Mutating a minibinder against a Gemella bacteriocin immunity protein

Our target is a bacteriocin immunity protein from Gemella, and the site is a largely helical surface that mixes hydrophobic and charged side chains.

Target sequence: MFNYSPKEEEILIDLYNLILDKEVGIKERELYKKAILLIEKENEYYEAVLFQLAPALAYLARQKSISSNGGIFMTKISRFTNNSIGFYLFDSILKK

Starting binder, 64 residues in three helices: MSMREAQREFLDELGGLDLDLVFDPDPTSPEQRAQQERLSARLQAAARRFREAVEAVRRERRAR

Here is the predicted structure of the unmutated complex.
């Protein structure tokens, strides 16, 4: 948060709220937890993380396994779904 | 409490709490349900302090 742009701060706060959401299922919550840790502990650039998180959420949405607030967040970051490299950072969570 | 301290506490709770238990929709025993409620309260308290710290920073930035 301390050296983050306003856009990055907004995304991180959204992720924190999503990880606390009781309607969020187990796999979806694990996606948000991993995204937070990649940005905060591994220092990954947040847009690089979103390029993989957005298609991972779309995959869960196609399985009808996404929460209402997760769907809103997915729409908010939908511009990142135009990446064709998939969601390799999240494969272990989604293949369970 | 500073923003950095609140963030560190929240990340520590996320890493230290059994989130599978905290958010389990069907705990197997009354003891697990009671523990779930205690851990959930701890997590929500840390989250509230963090959100309040973020809002304080945002108010400070707007006031400039």
């Amino acid at each position: 948060m301390f050296n983050y742009s306003p856009k990055e701060e907004e995304i991180l706060i959204d992720l924190y709220n999503l990880i606390l959401d009781k309607e969020v299922g187990i796999k979806e919550r694990e996606l948000y937890k991993k995204a937070i840790l990649l940005i905060e502990k591994e220092n990954e650039y947040y847009e690089a993380v979103l390029f993989q998180l957005a298609p991972a959420l779309a995959y869960l949405a196609r399985q009808k396994s996404i929460s209402s607030n997760g769907g809103i967040f997915m729409t908010k970051i939908s511009r990142f779904t135009n990446n064709s490299i998939g969601f390799y950072l999240f494969d272990s969570i989604l293949k369970k | 409490m500073s923003m950095r301290e609140a963030q560190r506490e929240f990340l520590d709770e996320l890493g230290g709490l059994d989130l599978d238990l905290v958010f389990d929709p069907d705990p197997t025993s009354p003891e697990q349900r009671a523990q779930q409620e205690r851990l959930s309260a701890r997590l929500q308290a840390a989250a509230r302090r963090f959100r309040e710290a973020v809002e304080a920073v945002r108010r400070e930035r707007r006031a400039r």

Every structure and binding outcome here comes from computation rather than measurement. Each candidate carries one mutation and is compared with the parent, the best design so far.

Q: Would Leu19Asp, in the binder's second helix, strengthen its grip on the target?

A: No, the predicted grip weakens. Leu19 only grazes target Lys33. Aspartate might seem a natural partner for lysine, but the candidate cannot be placed reliably, so nothing supports that pairing.

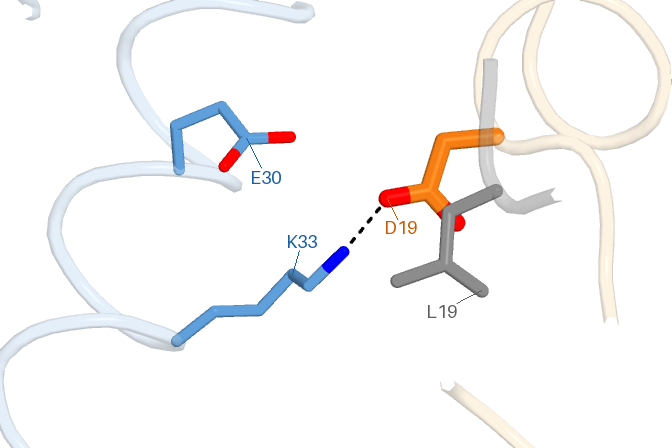
Leu19Asp, with the old side chain gray, the new one orange, and target Glu30 and Lys33 blue. Each close-up shows one of several predicted models, with close polar atoms joined by dashes; a bond that most other predictions lack is treated as absent in the text.

Q: Does Leu43Trp, in the third helix, compromise binding relative to the parent?

A: Yes, it is predicted to. Leu43 rests against target Leu20, a match of two aliphatic side chains. The much larger indole may not fit there, although its placement is uncertain.

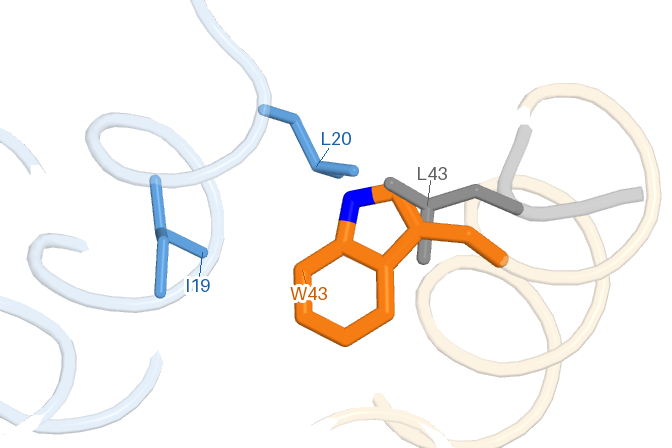
Leu43Trp beside target Ile19 and Leu20.

Q: Tell me whether Arg51Gln, also in the third helix, leaves binding better or worse.

A: Neither; predicted binding looks about equal, and the parent stays. Arg51 only brushes target Asn17 and Leu20, so its charge may matter little. What glutamine touches is unclear, as the candidate has no dependable pose.

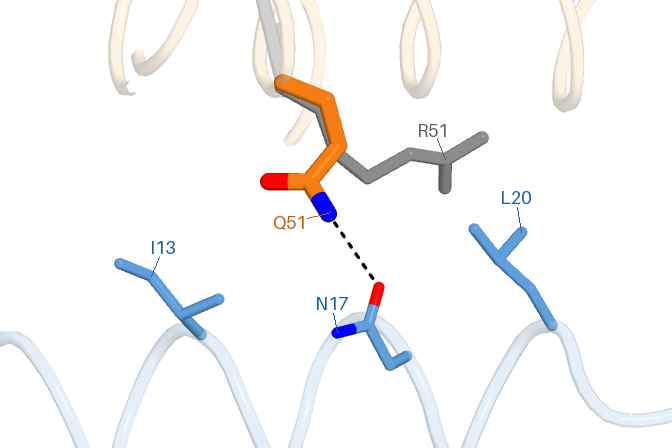
Arg51Gln with target Ile13, Asn17 and Leu20.

Q: How would you rate Arg58Pro, further along that helix?

A: Harmful, most likely, by the prediction. Arg58 makes glancing contact with target Glu9, Glu10 and Ile13. Proline removes a positive charge near those glutamates and lacks the amide hydrogen a helix uses. Either could matter, but the modelled complex is too uncertain to tell.

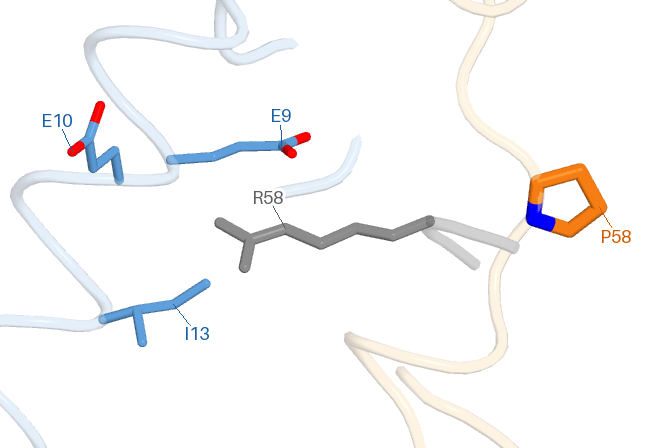
Arg58Pro laid onto the parent's pose, with target Glu9, Glu10 and Ile13.

Q: In your opinion, does Phe23Thr, in the second helix, push affinity up or down?

A: Down, as computed. Phe23 lies against target Leu20, Lys22 and Arg29, and even the charged ones offer hydrocarbon stems to a ring. Threonine is probably too short to cover that surface, and no clear binding arrangement emerges.

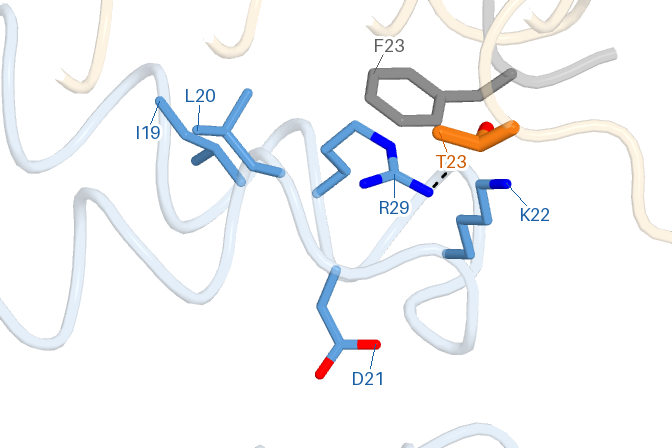
Phe23Thr with target Leu20, Lys22, Arg29 and their neighbours.

Q: Could you tell me whether the Leu43Tyr candidate loses or gains affinity?

A: It loses predicted affinity, and its position on the target is unresolved. Tyrosine, like tryptophan, replaces the leucine facing target Leu20 with a large ring, which suggests that a compact aliphatic side chain fits better.

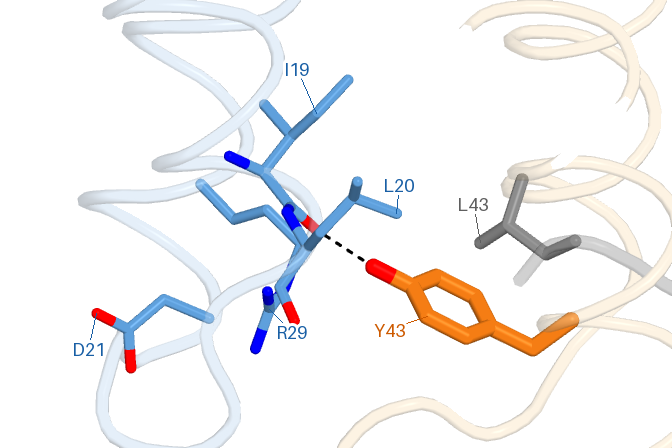
Leu43Tyr with target Ile19, Leu20, Asp21 and Arg29.

Q: Would Gln44Ile, in the third helix, tighten the binder's hold?

A: No, the modelled hold loosens. Gln44 just reaches target Leu20, so a hydrophobic replacement looks plausible. With no trustworthy pose for the candidate, the contacts do not explain the loss.

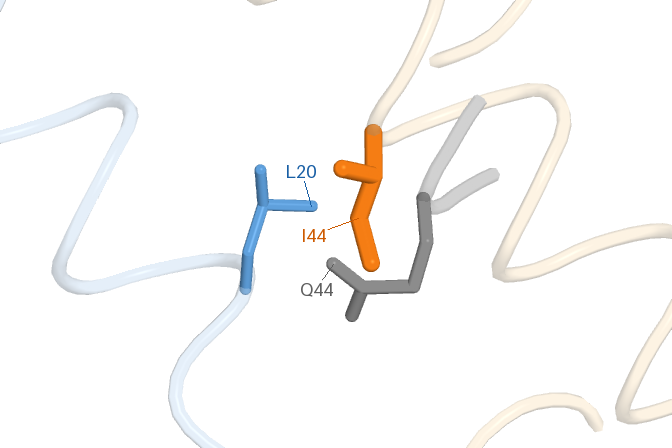
Gln44Ile beside target Leu20.

Q: Does Phe50Ile, in the same helix, compromise binding?

A: No, it roughly matches the parent in the prediction. Isoleucine meets target Tyr16 as phenylalanine does, so a ring seems optional here. Binder Phe10, Leu14 and Leu19 pick up contacts with target Ile19, Lys33 and Arg29 respectively, without a clear net benefit. Phe50 stays.

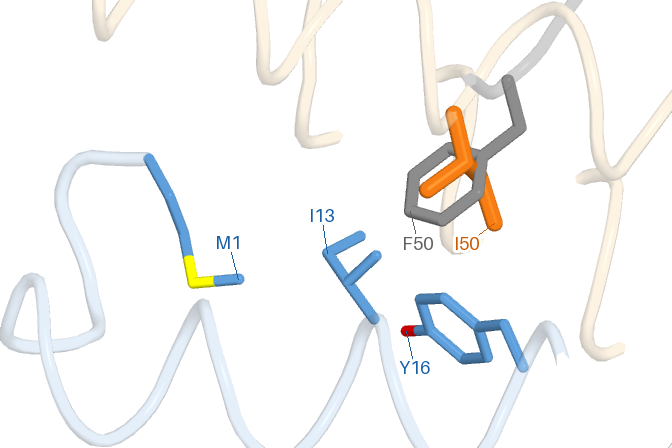
Phe50Ile with target Met1, Ile13 and Tyr16.

Q: Tell me whether Leu19Gln leaves binding better or worse than the parent's.

A: Worse, as predicted, and without a settled pose. Glutamine is neutral, so charge alone cannot explain both losses at this position. Leucine's hydrophobic character may matter more than its light touch on target Lys33 suggests.

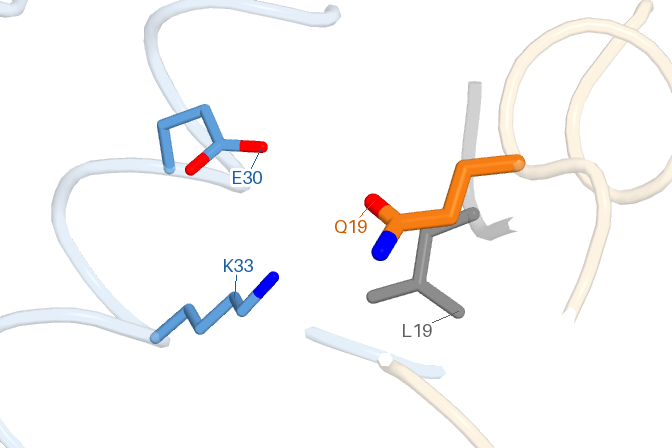
Leu19Gln with target Glu30 and Lys33.

Q: Rate Phe23Gln for its effect on binding.

A: Most likely harmful, the prediction says. Glutamine is longer than threonine, but it is polar and flexible, probably a poor substitute for a flat ring against target Leu20, Lys22 and Arg29. Its own contacts cannot be assigned.

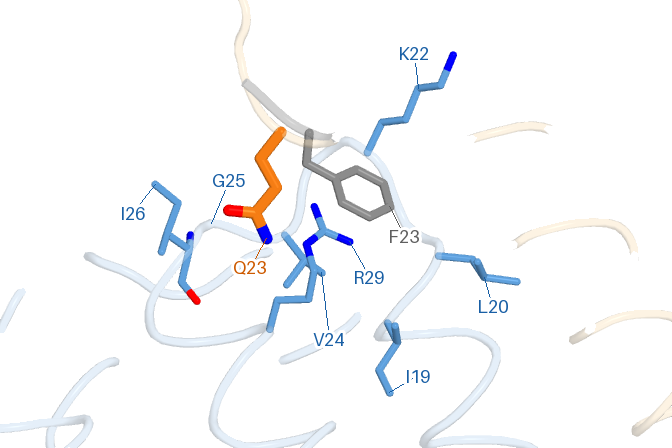
Phe23Gln with target residues including Leu20, Lys22, Ile26 and Arg29.

Q: Which way do you think Ala47Ser, in the third helix, moves affinity?

A: Down, in the model. The methyl group of Ala47 sits against target Leu20. Serine adds a hydroxyl that may be costly to bury there, though the candidate's geometry is in doubt.

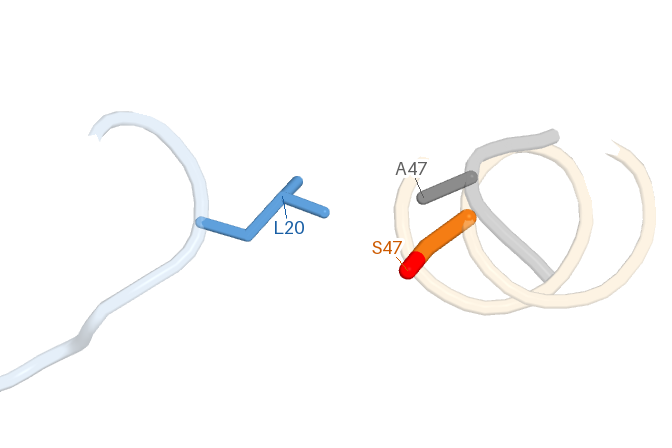
Ala47Ser beside target Leu20.

Q: Does the Phe23Asp candidate lose or gain affinity relative to the parent?

A: It is expected to lose affinity. Target Lys22 and Arg29 could in principle welcome an acid, but no reliable pose shows a salt bridge. The ring's packing against them and target Leu20 appears to be worth more than an opposite charge.

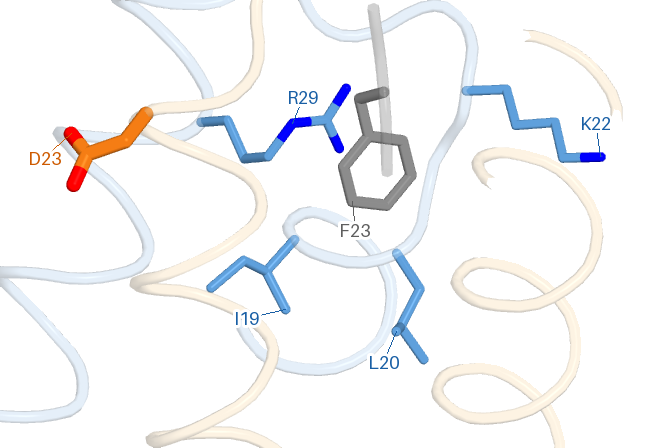
Phe23Asp laid onto the parent's pose, with target Ile19, Leu20, Lys22 and Arg29.

Q: Would Gly15Leu, in the first helix, strengthen the grip?

A: Yes, it strengthens predicted binding. Gly15 has no consistent contact with the target, whereas leucine reaches target Lys33, Leu37 and Lys41. It probably fills unused space, and may also steady the helix, since leucine favors helices more than glycine does.

Elsewhere, binder Leu14 gains contact with target Tyr16, and binder Leu19 with target Ile19 and Arg29, while binder Ala47 loses its packing against target Leu20. This candidate becomes the parent.

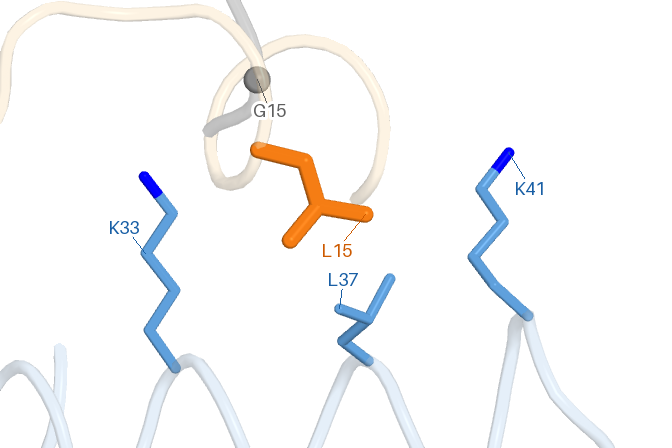
Gly15Leu with target Lys33, Leu37 and Lys41.

Q: Does Phe23Arg compromise binding relative to this new parent?

A: Yes, predicted binding is far worse. The mutation removes the ring from target Leu20, Lys22 and Arg29 and brings positive charge to an already positive patch. Lost packing and repulsion may combine, but the pose is too doubtful to confirm it.

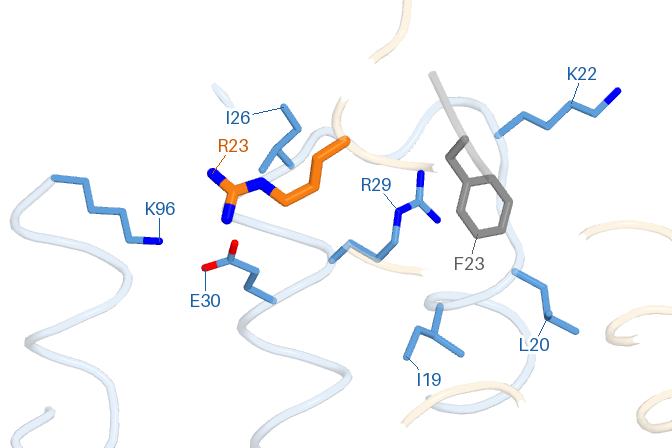
Phe23Arg laid onto the parent's pose, with target residues including Leu20, Lys22, Arg29 and Glu30.

Q: Tell me whether Gln7Leu, in the first helix, leaves binding better or worse.

A: Better, by a large predicted margin. In the parent, Gln7 hydrogen-bonds to target Tyr16 and Glu40. Leucine instead nestles among target Tyr4, Leu12 and Tyr16, with a backbone hydrogen bond to Tyr16. Burying this hydrophobic surface seems to outweigh the loss of glutamine's amide.

Binder Met3 also gains contact with target Glu9 and Ile13, and binder Arg4 with target Met1. Meanwhile, binder Leu15 lets go of target Lys33 and Lys41, and binder Leu19 of target Ile19. The parent now carries both Gly15Leu and Gln7Leu.

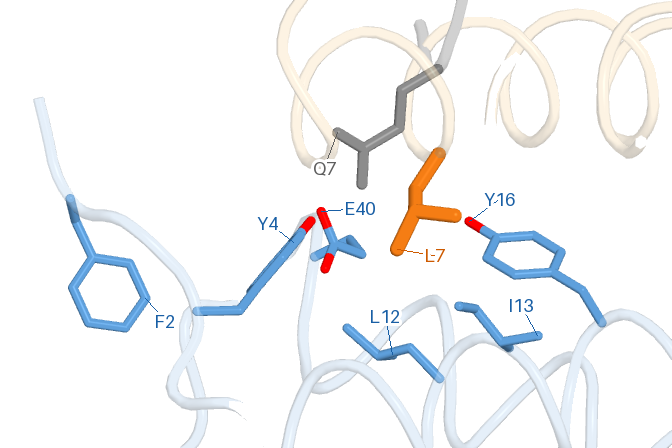
Gln7Leu with target residues including Tyr4, Leu12, Tyr16 and Glu40.

Q: How do you rate Ala47Lys?

A: Harmful, most likely, with a large predicted loss. In this parent Ala47 again touches target Leu20. Lysine keeps that contact, while binder Leu14 loses target Ile19. These modest changes hardly explain so large a drop, but together with the serine result they suggest that the position prefers something small and nonpolar. Ala47 stays.

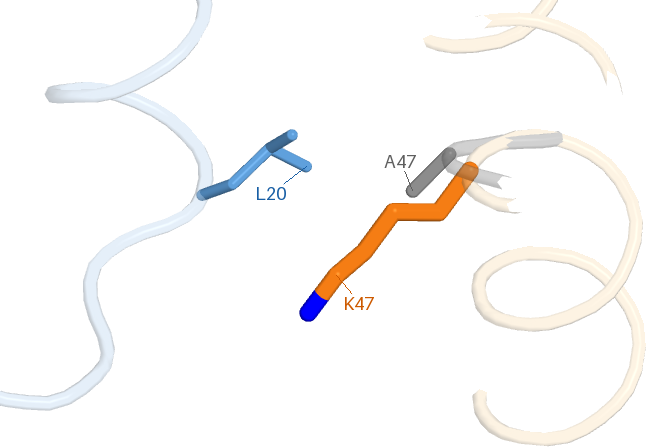
Ala47Lys beside target Leu20.

The best design overall carries Gln7Leu and Gly15Leu, and is predicted to bind far better than the start, with a confidently modelled interface.

Final sequence: MSMREALREFLDELLGLDLDLVFDPDPTSPEQRAQQERLSARLQAAARRFREAVEAVRRERRAR

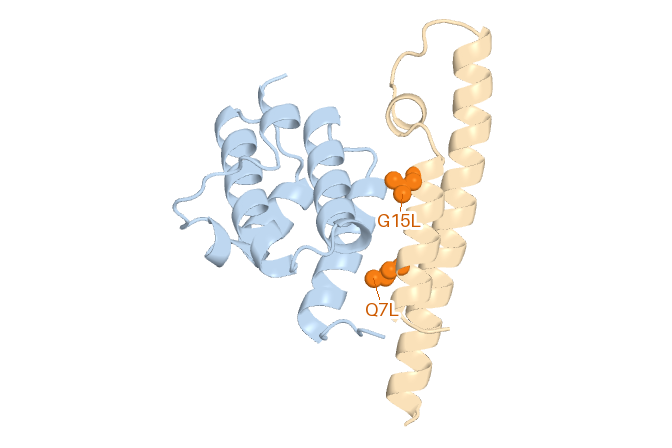
The final complex, with the target pale blue, the binder pale orange, and the Gln7Leu and Gly15Leu side chains as orange spheres.

What does this target want from a binder? The predictions favor hydrophobic coverage around target Tyr16 and Leu20. On the binder's first helix, that means leucine at position 7 against target Tyr4, Leu12 and Tyr16, and at position 15 against target Leu37. Binder Phe10, Leu11, Leu14 and Phe50 also gather around target Tyr16, with isoleucine serving about equally at position 50. Around target Leu20, the favored binder residues are aromatic Phe23, aliphatic Leu43 and small Ala47.

Modelled salt bridges link binder Arg8, Asp12 and Arg61 to target Glu40, Lys41 and Glu9 respectively, although no candidate tests their value. The predictions argue against polar or charged replacements at binder positions 19, 23 and 47, bulky rings at 43, isoleucine at 44 and proline at 58.